Editing a minibinder against an HD domain-containing protein

A histidine followed directly by an aspartate marks the binding site on this target, an HD domain-containing protein from leotiomyceta. The binder is a 70-residue minibinder with three helices. Helix 1 runs across the site, helix 2 covers a leucine-rich patch, and helix 3 meets one edge.

Target sequence: MAGRLSPGRAITLQHFPEWTYDPETLLLAALLHDIGTTDENQSSTRLSFEFKGGFISLDVLASLGADLPQREAVCETIIRHQDLGDTGSITTLTAVIHFATVLDNAGLYPELVHPETIKDVTKRYPRNGWTGCFAGVIRRECEGKPWANTTRIEGFAEMVEGNRAMQPFD

Starting binder: MDFDFDASPDDPERRRIRSSIFSTLAFALELGGLPSSERLVRRAREVLKAIGFDPNPEEVEELIEDALRR

In silico complex, binder last:
């Protein structure tokens, strides 16, 4: 390895402070990103759970008066939030949510947040075994929906179970 | 009678999803930076309520403030 960082990762990290995004849209994406992982929503659709969550978010946000560009930005972000690929490009909004969710779910990039943030939020909102729960969501999806987008992340459930950053707080 | 309103607010699935939502929010606010405002707290509560959670406004406000303390 010639000491070069992955272009996708390096570009995203370097642009966080400089990119602009609508603060409300970031909030909405964070609040809605896991709605597709409920037992009911996951089991009632042939869609991959992140796609279902994105489409639910379109409906919820429309009912709350969000305009189309905002609803679509949230939907796109939710659909792509677990995409671990390093090709193509994503918006700053999607990148922020991506890094937040892969830290929470798989323990990736823990250096991007203060350890005190992790301690504070998990003290206030105990995880109650979230890592094992989410690994179960992934396994049920891949077993019941062999066509799901979720299946293209090889070893995803094991990656989630190996979350060293968040598991001490499970 | 509502079809799902008898589900316990302390349902383990709901608690775990709530934890995931707020962990993600805390990390996203730290990564992206977001000033707290009465409008954003009100909006967050509307969305959470629409998806089956009903946190008090202070709960959402405190999470946002804790994330921004960093």
């Amino acid at each position: 390895m010639a000491g070069r960082l992955s272009p996708g990762r390096a570009i995203t990290l370097q642009h966080f402070p400089e990119w602009t995004y609508d603060p409300e849209t970031l909030l909405l994406a964070a609040l809605l990103h896991d709605i597709g992982t409920t037992d009911e929503n996951q089991s009632s659709t042939r869609l991959s759970f992140e796609f279902k969550g994105g489409f639910i978010s379109l409906d919820v946000l429309a009912s709350l008066g969000a305009d189309l560009p905002q609803r679509e930005a949230v939907c796109e972000t939710i659909i792509r939030h677990q995409d671990l690929g390093d090709t193509g490009s994503i918006t700053t909004l999607t990148a922020v949510i991506h890094f937040a969710t892969v830290l929470d779910n798989a323990g990736l990039y823990p250096e991007l947040v203060h350890p005190e943030t992790i301690k504070d939020v998990t003290k206030r909102y105990p995880r109650n075994g979230w890592t094992g729960c989410f690994a179960g969501v992934i396994r049920r999806e891949c077993e019941g929906k062999p066509w799901a987008n979720t299946t293209r992340i090889e070893g995803f459930a094991e990656m989630v179970e190996g979350n060293r950053a968040m598991q001490p707080f499970d | 009678m509502d079809f799902d309103f008898d589900a316990s607010p302390d349902d383990p699935e709901r608690r775990r999803i709530r934890s995931s939502i707020f962990s993600t929010l805390a990390f996203a606010l730290e990564l992206g930076g977001l000033p707290s405002s009465e409008r954003l707290v009100r909006r967050a509560r509307e969305v959470l309520k629409a998806i089956g959670f009903d946190p008090n406004p202070e709960e959402v406000e405190e999470l946002i403030e804790d994330a921004l303390r960093r």

All structures and binding changes here are computed predictions, not measurements. Each trial edits the best design so far, called the template, and is compared with it. Edits always refer to the binder and are carried forward only when they improve the prediction. They come in pairs, so any explanation that singles one out is an inference.

With D6L and E13H introduced in trial 1, the predicted affinity for the target rises. In helix 1, E13 holds its negative charge near target D39. Histidine removes that repulsion, keeps contact with target T38, reaches C133 and hydrogen bonds to the backbone of T37 instead of D39. The new loop leucine only grazes target T38, although nearby binder residues F3 and F5 join the interface. Charge relief and a better-seated loop may both help, and both edits enter the template.

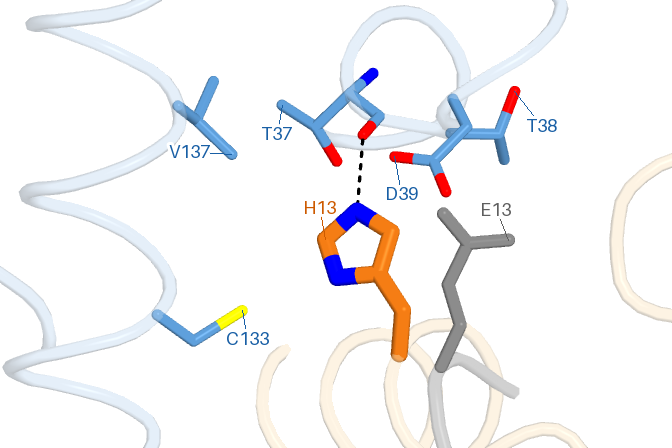
E13H, with the old side chain in gray, the new one in orange, and target residues including T37, T38, D39 and C133 in blue. These views use one predicted model apiece and draw its polar contacts as dashes; some don't hold up in repeat predictions, and the text doesn't count them.

Upon S20E and E30H in trial 2, the complex is predicted to form less readily. The small binder S20 hydrogen bonds to target D34 and D104. Glutamate bonds to target H33 instead, but brings a negative charge close to both aspartates, a likely penalty. Further along helix 1, histidine loses the hydrogen bonds from E30 to target T117 and the H114 backbone.

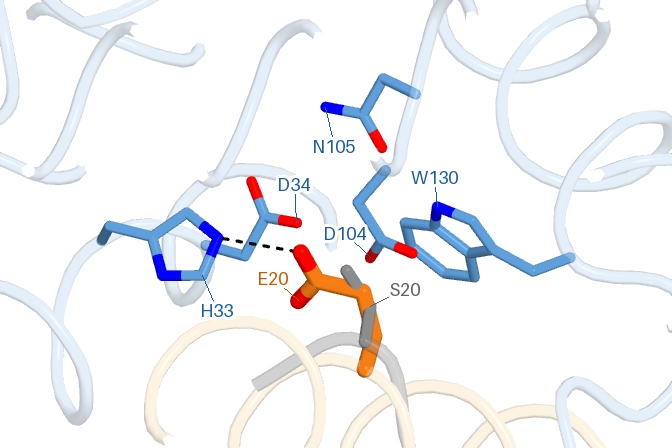
S20E among target H33, D34, D104 and W130.

Trial 3 assesses S23R with L29F, and modelled binding is stronger than the template's. Both original helix 1 residues hardly reach the target. Arginine is long enough to form a salt bridge with target D104 and hydrogen bonds to the backbone of Y125 and P126, despite the like charge of R127 nearby. Phenylalanine settles against the nonpolar target residues P23, L26 and L27. Either could account for the gain, and the template now carries D6L, E13H, S23R and L29F.

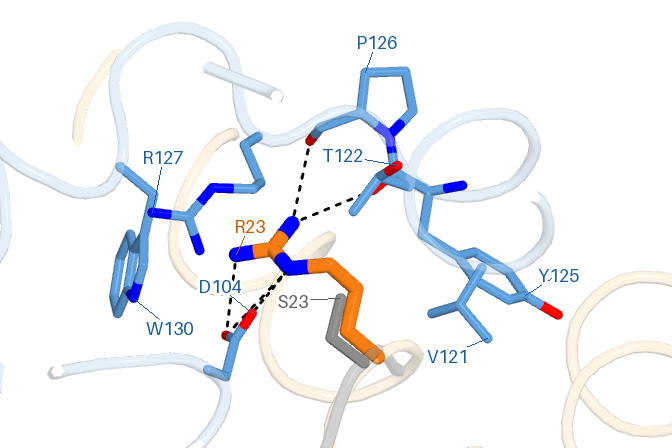
S23R near target D104, V121, Y125, P126 and R127.

After I17V and S20E in trial 4, the modelled interface is much less stable. Binder I17 rests on target T37, T38 and W130, whereas valine, one carbon smaller, makes only glancing contact. Glutamate at position 20 again sits beside target D34 and D104. Lost packing and charge repulsion probably add up.

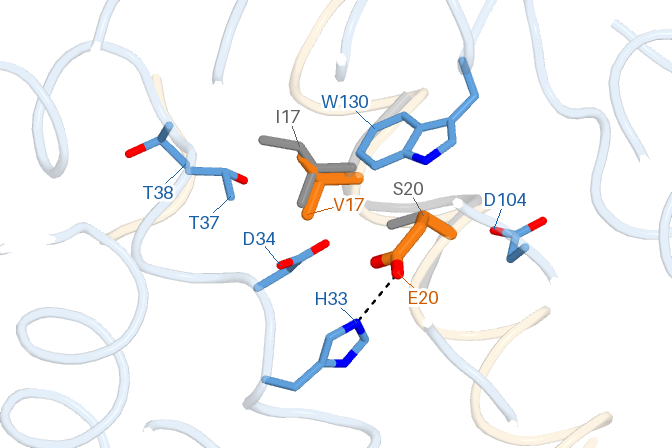
I17V and S20E with target H33, D34, T37, D104 and W130.

In simulations of trial 5, the variant with E30H and D66I is predicted to bind less favorably than the template. This time histidine keeps the hydrogen bond to the target H114 backbone, but the one to T117 is again missing. In helix 3, isoleucine trades a salt bridge with target R124 for contact with D120, a poor partner for a nonpolar side chain. Binder E59 takes over the bridge, apparently without making up the loss.

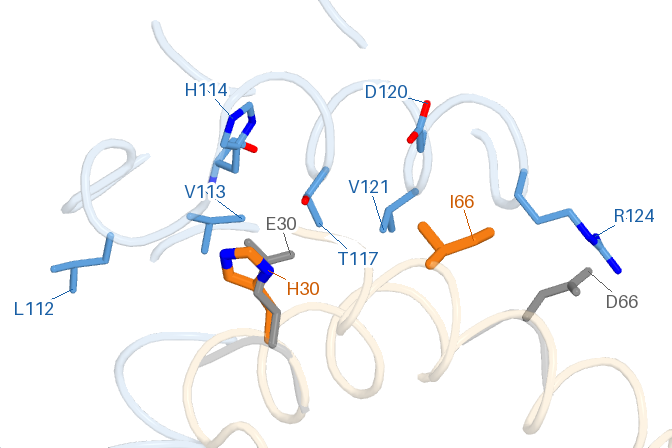
E30H and D66I alongside target H114, T117, D120 and R124.

With F27W and L31I in trial 6, predicted binding stays about where it is. Binder F27 occupies a largely nonpolar target pocket that includes A100, L103, I118, V121 and M166. Tryptophan keeps those contacts, reaches target V113 and T122, and adds a hydrogen bond to D104. Isoleucine retains the leucine's target partners, F99, A100, L112 and V113, and picks up V96. The added contacts bring no clear benefit, perhaps because both sites are already well filled, and the template is unchanged.

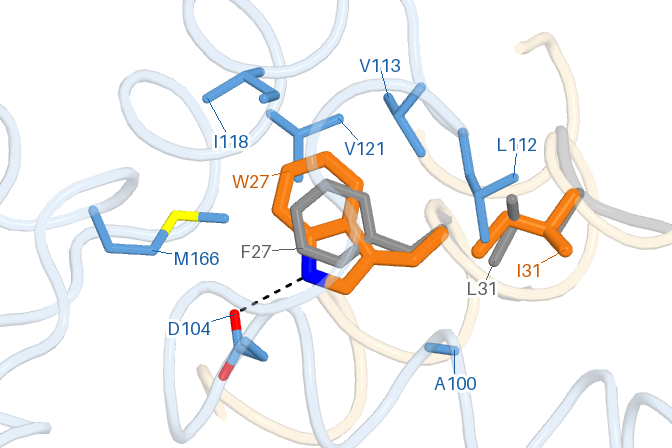
F27W and L31I among target A100, D104, L112, V113, I118 and V121.

With G32W and E46F introduced in trial 7, the predicted affinity falls sharply. Tryptophan meets target L26, T92 and V96 from a position that previously offered little, while phenylalanine in helix 2 only brushes target L64, as the glutamate does. Elsewhere, binder S19 loses both of its hydrogen bonds to the target backbone. Glycine often ends a helix in a conformation that other residues adopt poorly, so a large ring at the end of helix 1 may disturb how it sits.

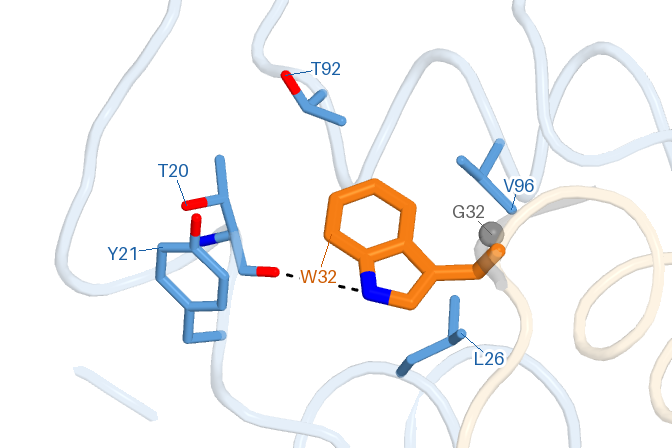
G32W beside target Y21, L26, T92 and V96.

Upon S19A and D66I in trial 8, the complex is expected to form less readily. The hydroxyl of binder S19 hydrogen bonds to the backbone of target Y125 and P126, while alanine can only lean on Y125. Position 66 again gives up its salt bridge with target R124. Trials 5 and 8 together suggest that the aspartate is useful, though neither isolates it.

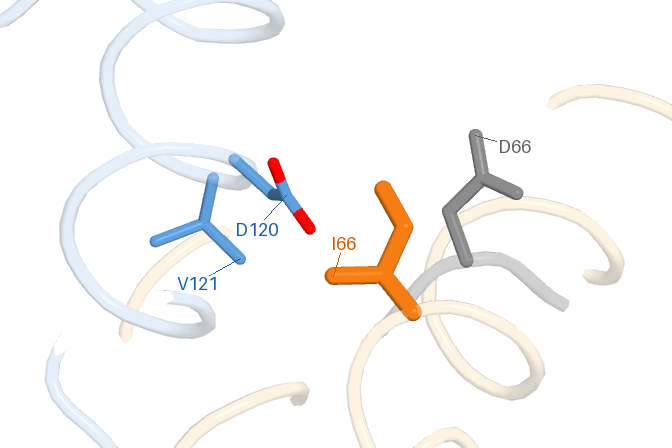
D66I near target D120 and V121, with the old binder laid onto the new pose.

Trial 9 assesses I17T with R43Y, and computed binding is far weaker than the template's. Threonine, smaller and more polar than isoleucine, loses the close fit against target T37, T38 and W130. In helix 2, R43 forms a salt bridge with target E24 and a hydrogen bond to the L64 backbone. Tyrosine still touches both residues and reaches target L28, but makes neither polar interaction. Each edit removes something that plausibly matters.

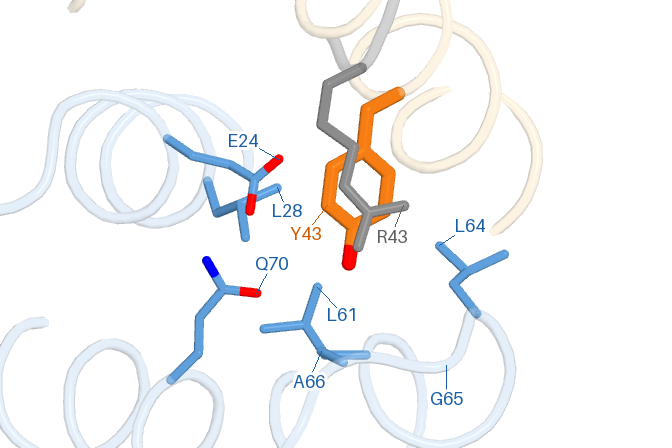
R43Y with target E24, L28 and L64.

After F27W and A50I in trial 10, the modelled interface is much less stable. Tryptophan fills its pocket much as in trial 6, and isoleucine in helix 2 touches only target L64, as alanine does. Binder H13 loses its hold on target T37 and T38. Since F27W is tolerated alongside L31I, suspicion falls on the extra bulk at position 50, although the contacts there do not explain so large a drop.

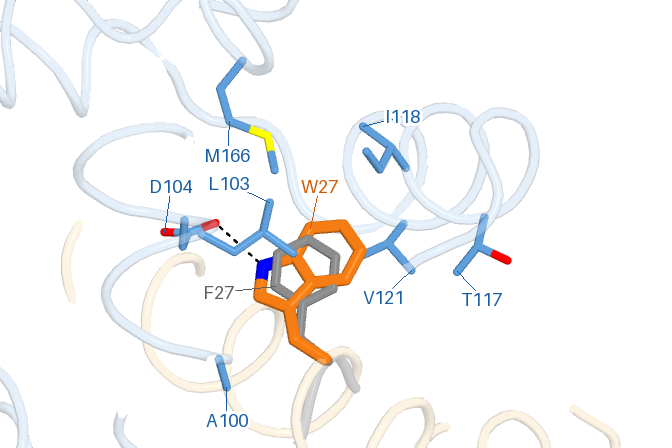
F27W surrounded by target A100, L103, D104, I118, V121 and M166.

In simulations of trial 11, the variant with L6I and F29Y is predicted to bind far less favorably. Either loop side chain merely skims target T38. The clearer change is at binder position 29, where phenylalanine lies against target P23, L26 and L27 but tyrosine keeps only a faint touch on L27. A hydroxyl is costly to bury without a hydrogen-bond partner, which may keep the ring off this nonpolar patch.

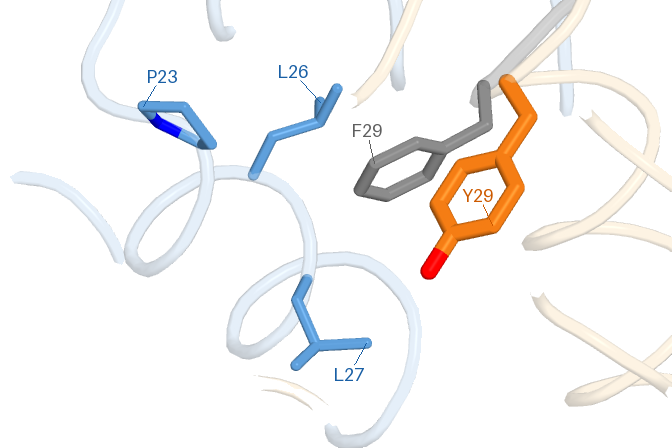
F29Y next to target P23, L26 and L27.

With F5G and R23I in trial 12, predicted binding goes down steeply. Glycine removes the loop ring that rests on target N41 and I56. Isoleucine at position 23 remains next to target D104, V121 and R127, but cannot reproduce the arginine's salt bridge or its hydrogen bonds to the target backbone. Occupying this polar spot seems insufficient, though the loop edit may share the blame.

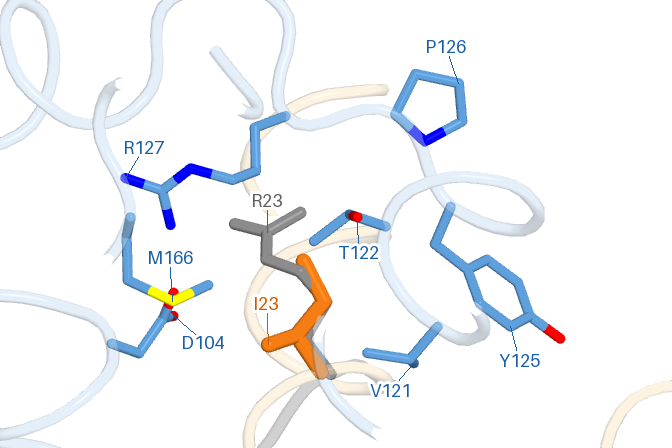
R23I among target D104, V121, Y125, P126 and R127.

With T24P and F29Y introduced in trial 13, the computed affinity drops markedly. Binder T24 lies against target A30 and H33, while proline keeps H33 and meets A100, T101 and D104. Proline lacks the backbone hydrogen that a helix relies on, so these new contacts may reflect a distorted helix 1. Tyrosine at position 29 makes no lasting contact with the target, echoing trial 11.

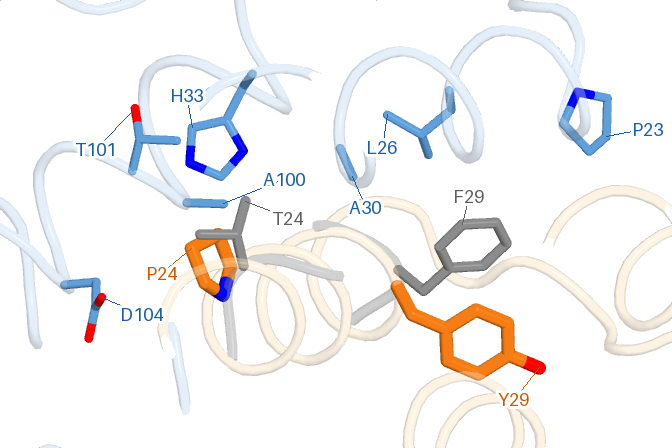
T24P and F29Y with target P23, L26, A30, H33, A100 and D104.

Upon F22G and L31I in trial 14, the complex is predicted to form less readily. Binder F22 rests against target Y125, and glycine gives up nearly all of that contact while also favoring a helix less. Isoleucine at position 31 makes the same contacts as in trial 6, where the outcome is neutral, so the missing ring is the likelier cause.

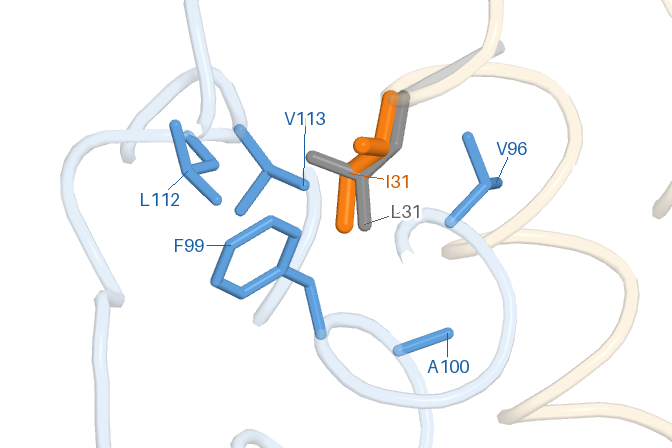
L31I near target V96, F99, A100, L112 and V113.

Trial 15 assesses H13R with R39K, and modelled binding is much weaker than the template's. Arginine at position 13 keeps the hydrogen bond to the target T37 backbone and adds one to Q42, but carries its positive charge close to target R140. In helix 2, lysine loses the salt bridge that R39 makes with target E24. Keeping the charge does not guarantee keeping the interaction, possibly because lysine has a shorter reach.

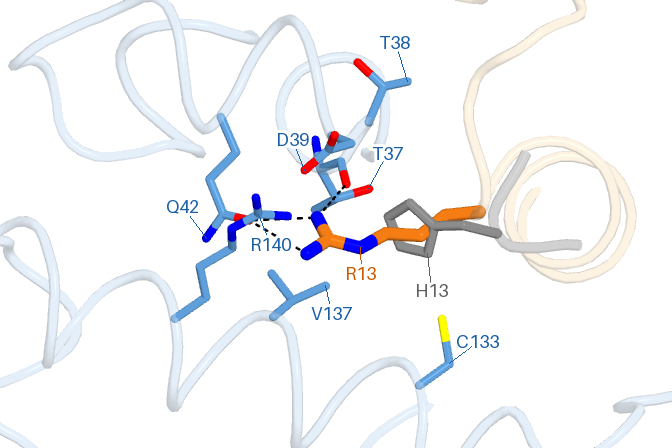
H13R alongside target T37, D39, Q42, C133, V137 and R140.

After A28F and E30S in trial 16, the computed interface is far less stable. Phenylalanine keeps the alanine's contact with target L26 and adds V96, yet its binder neighbors F27 and F29 lose touch with target T117 and P23, respectively, which hints at crowding. Serine appears too short to replace the glutamate's hydrogen bonds to target T117 and the H114 backbone.

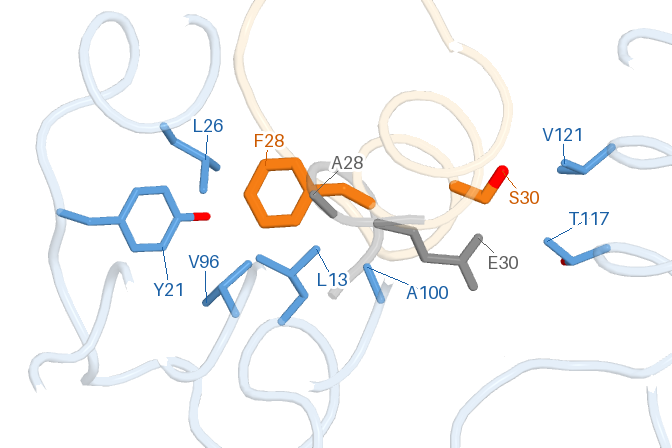
A28F and E30S with target L26, V96, A100 and T117.

In simulations of trial 17, the variant with R16A and I17F is predicted to bind less favorably. Alanine stays against target N128 and W130, but loses the arginine's hydrogen bond to the N128 backbone and its contact with C133. Phenylalanine keeps target T38 and W130 while exchanging T37 for D34. Binder H13 also lets go of target T37 and T38, so the pair may loosen the start of helix 1.

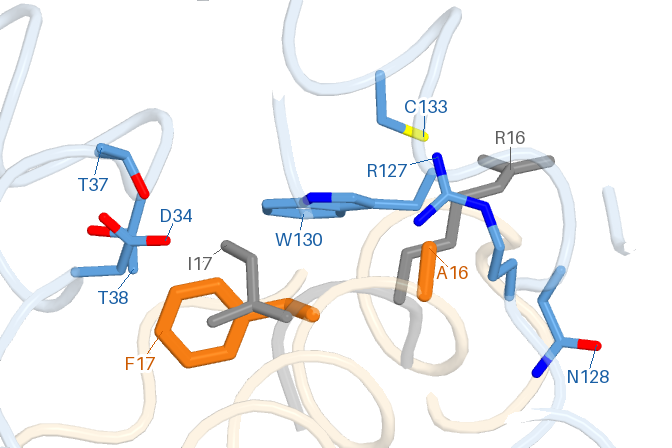
R16A and I17F near target D34, T37, T38, N128, W130 and C133.

The best design overall is the template from trial 3, carrying D6L, E13H, S23R and L29F. It is predicted to bind far better than the starting binder, and its interface is modelled with confidence.

Final binder: MDFDFLASPDDPHRRRIRSSIFRTLAFAFELGGLPSSERLVRRAREVLKAIGFDPNPEEVEELIEDALRR

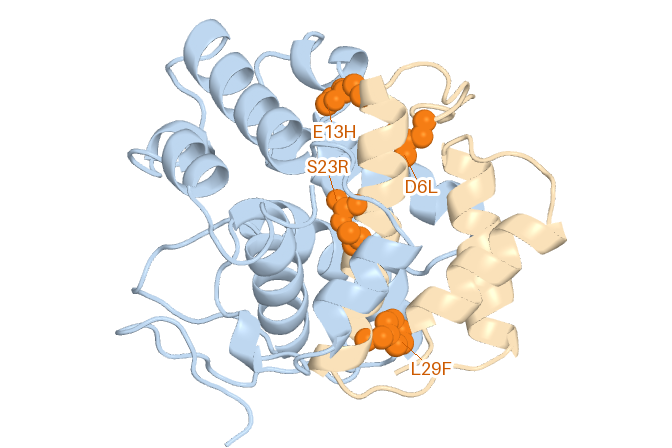
The whole final complex, with the target in pale blue, the binder in pale orange, and the side chains that differ from the start as orange spheres.

For this target, the predictions favor a binder whose first helix matches alternating nonpolar and polar patches. The nonpolar anchors are isoleucine at 17 against target W130, phenylalanine at 22 against Y125, an aromatic ring at 27 in the pocket around A100 and I118, and phenylalanine at 29 on P23, L26 and L27, with leucine or possibly isoleucine at 31. The favored polar residues are histidine at 13, arginine at 16 and serine at 19 for bonds to the target backbone, arginine at 23 for target D104, and glutamate at 30 for target T117. Outside helix 1, the favored design keeps binder F3 and F5 against the target, arginines at 39 and 43 paired with target E24, and aspartate at 66 paired with target R124.

With the caution that every edit is judged alongside another, the predictions argue against like charges facing each other, as with glutamate at binder position 20 or either glutamate or arginine at 13. They also disfavor a smaller side chain at 17, tyrosine at 29, proline or glycine in the middle of helix 1, and added bulk at 28, 32 or 50. Preserving the existing fit and polar pairings appears to count for more than adding contacts.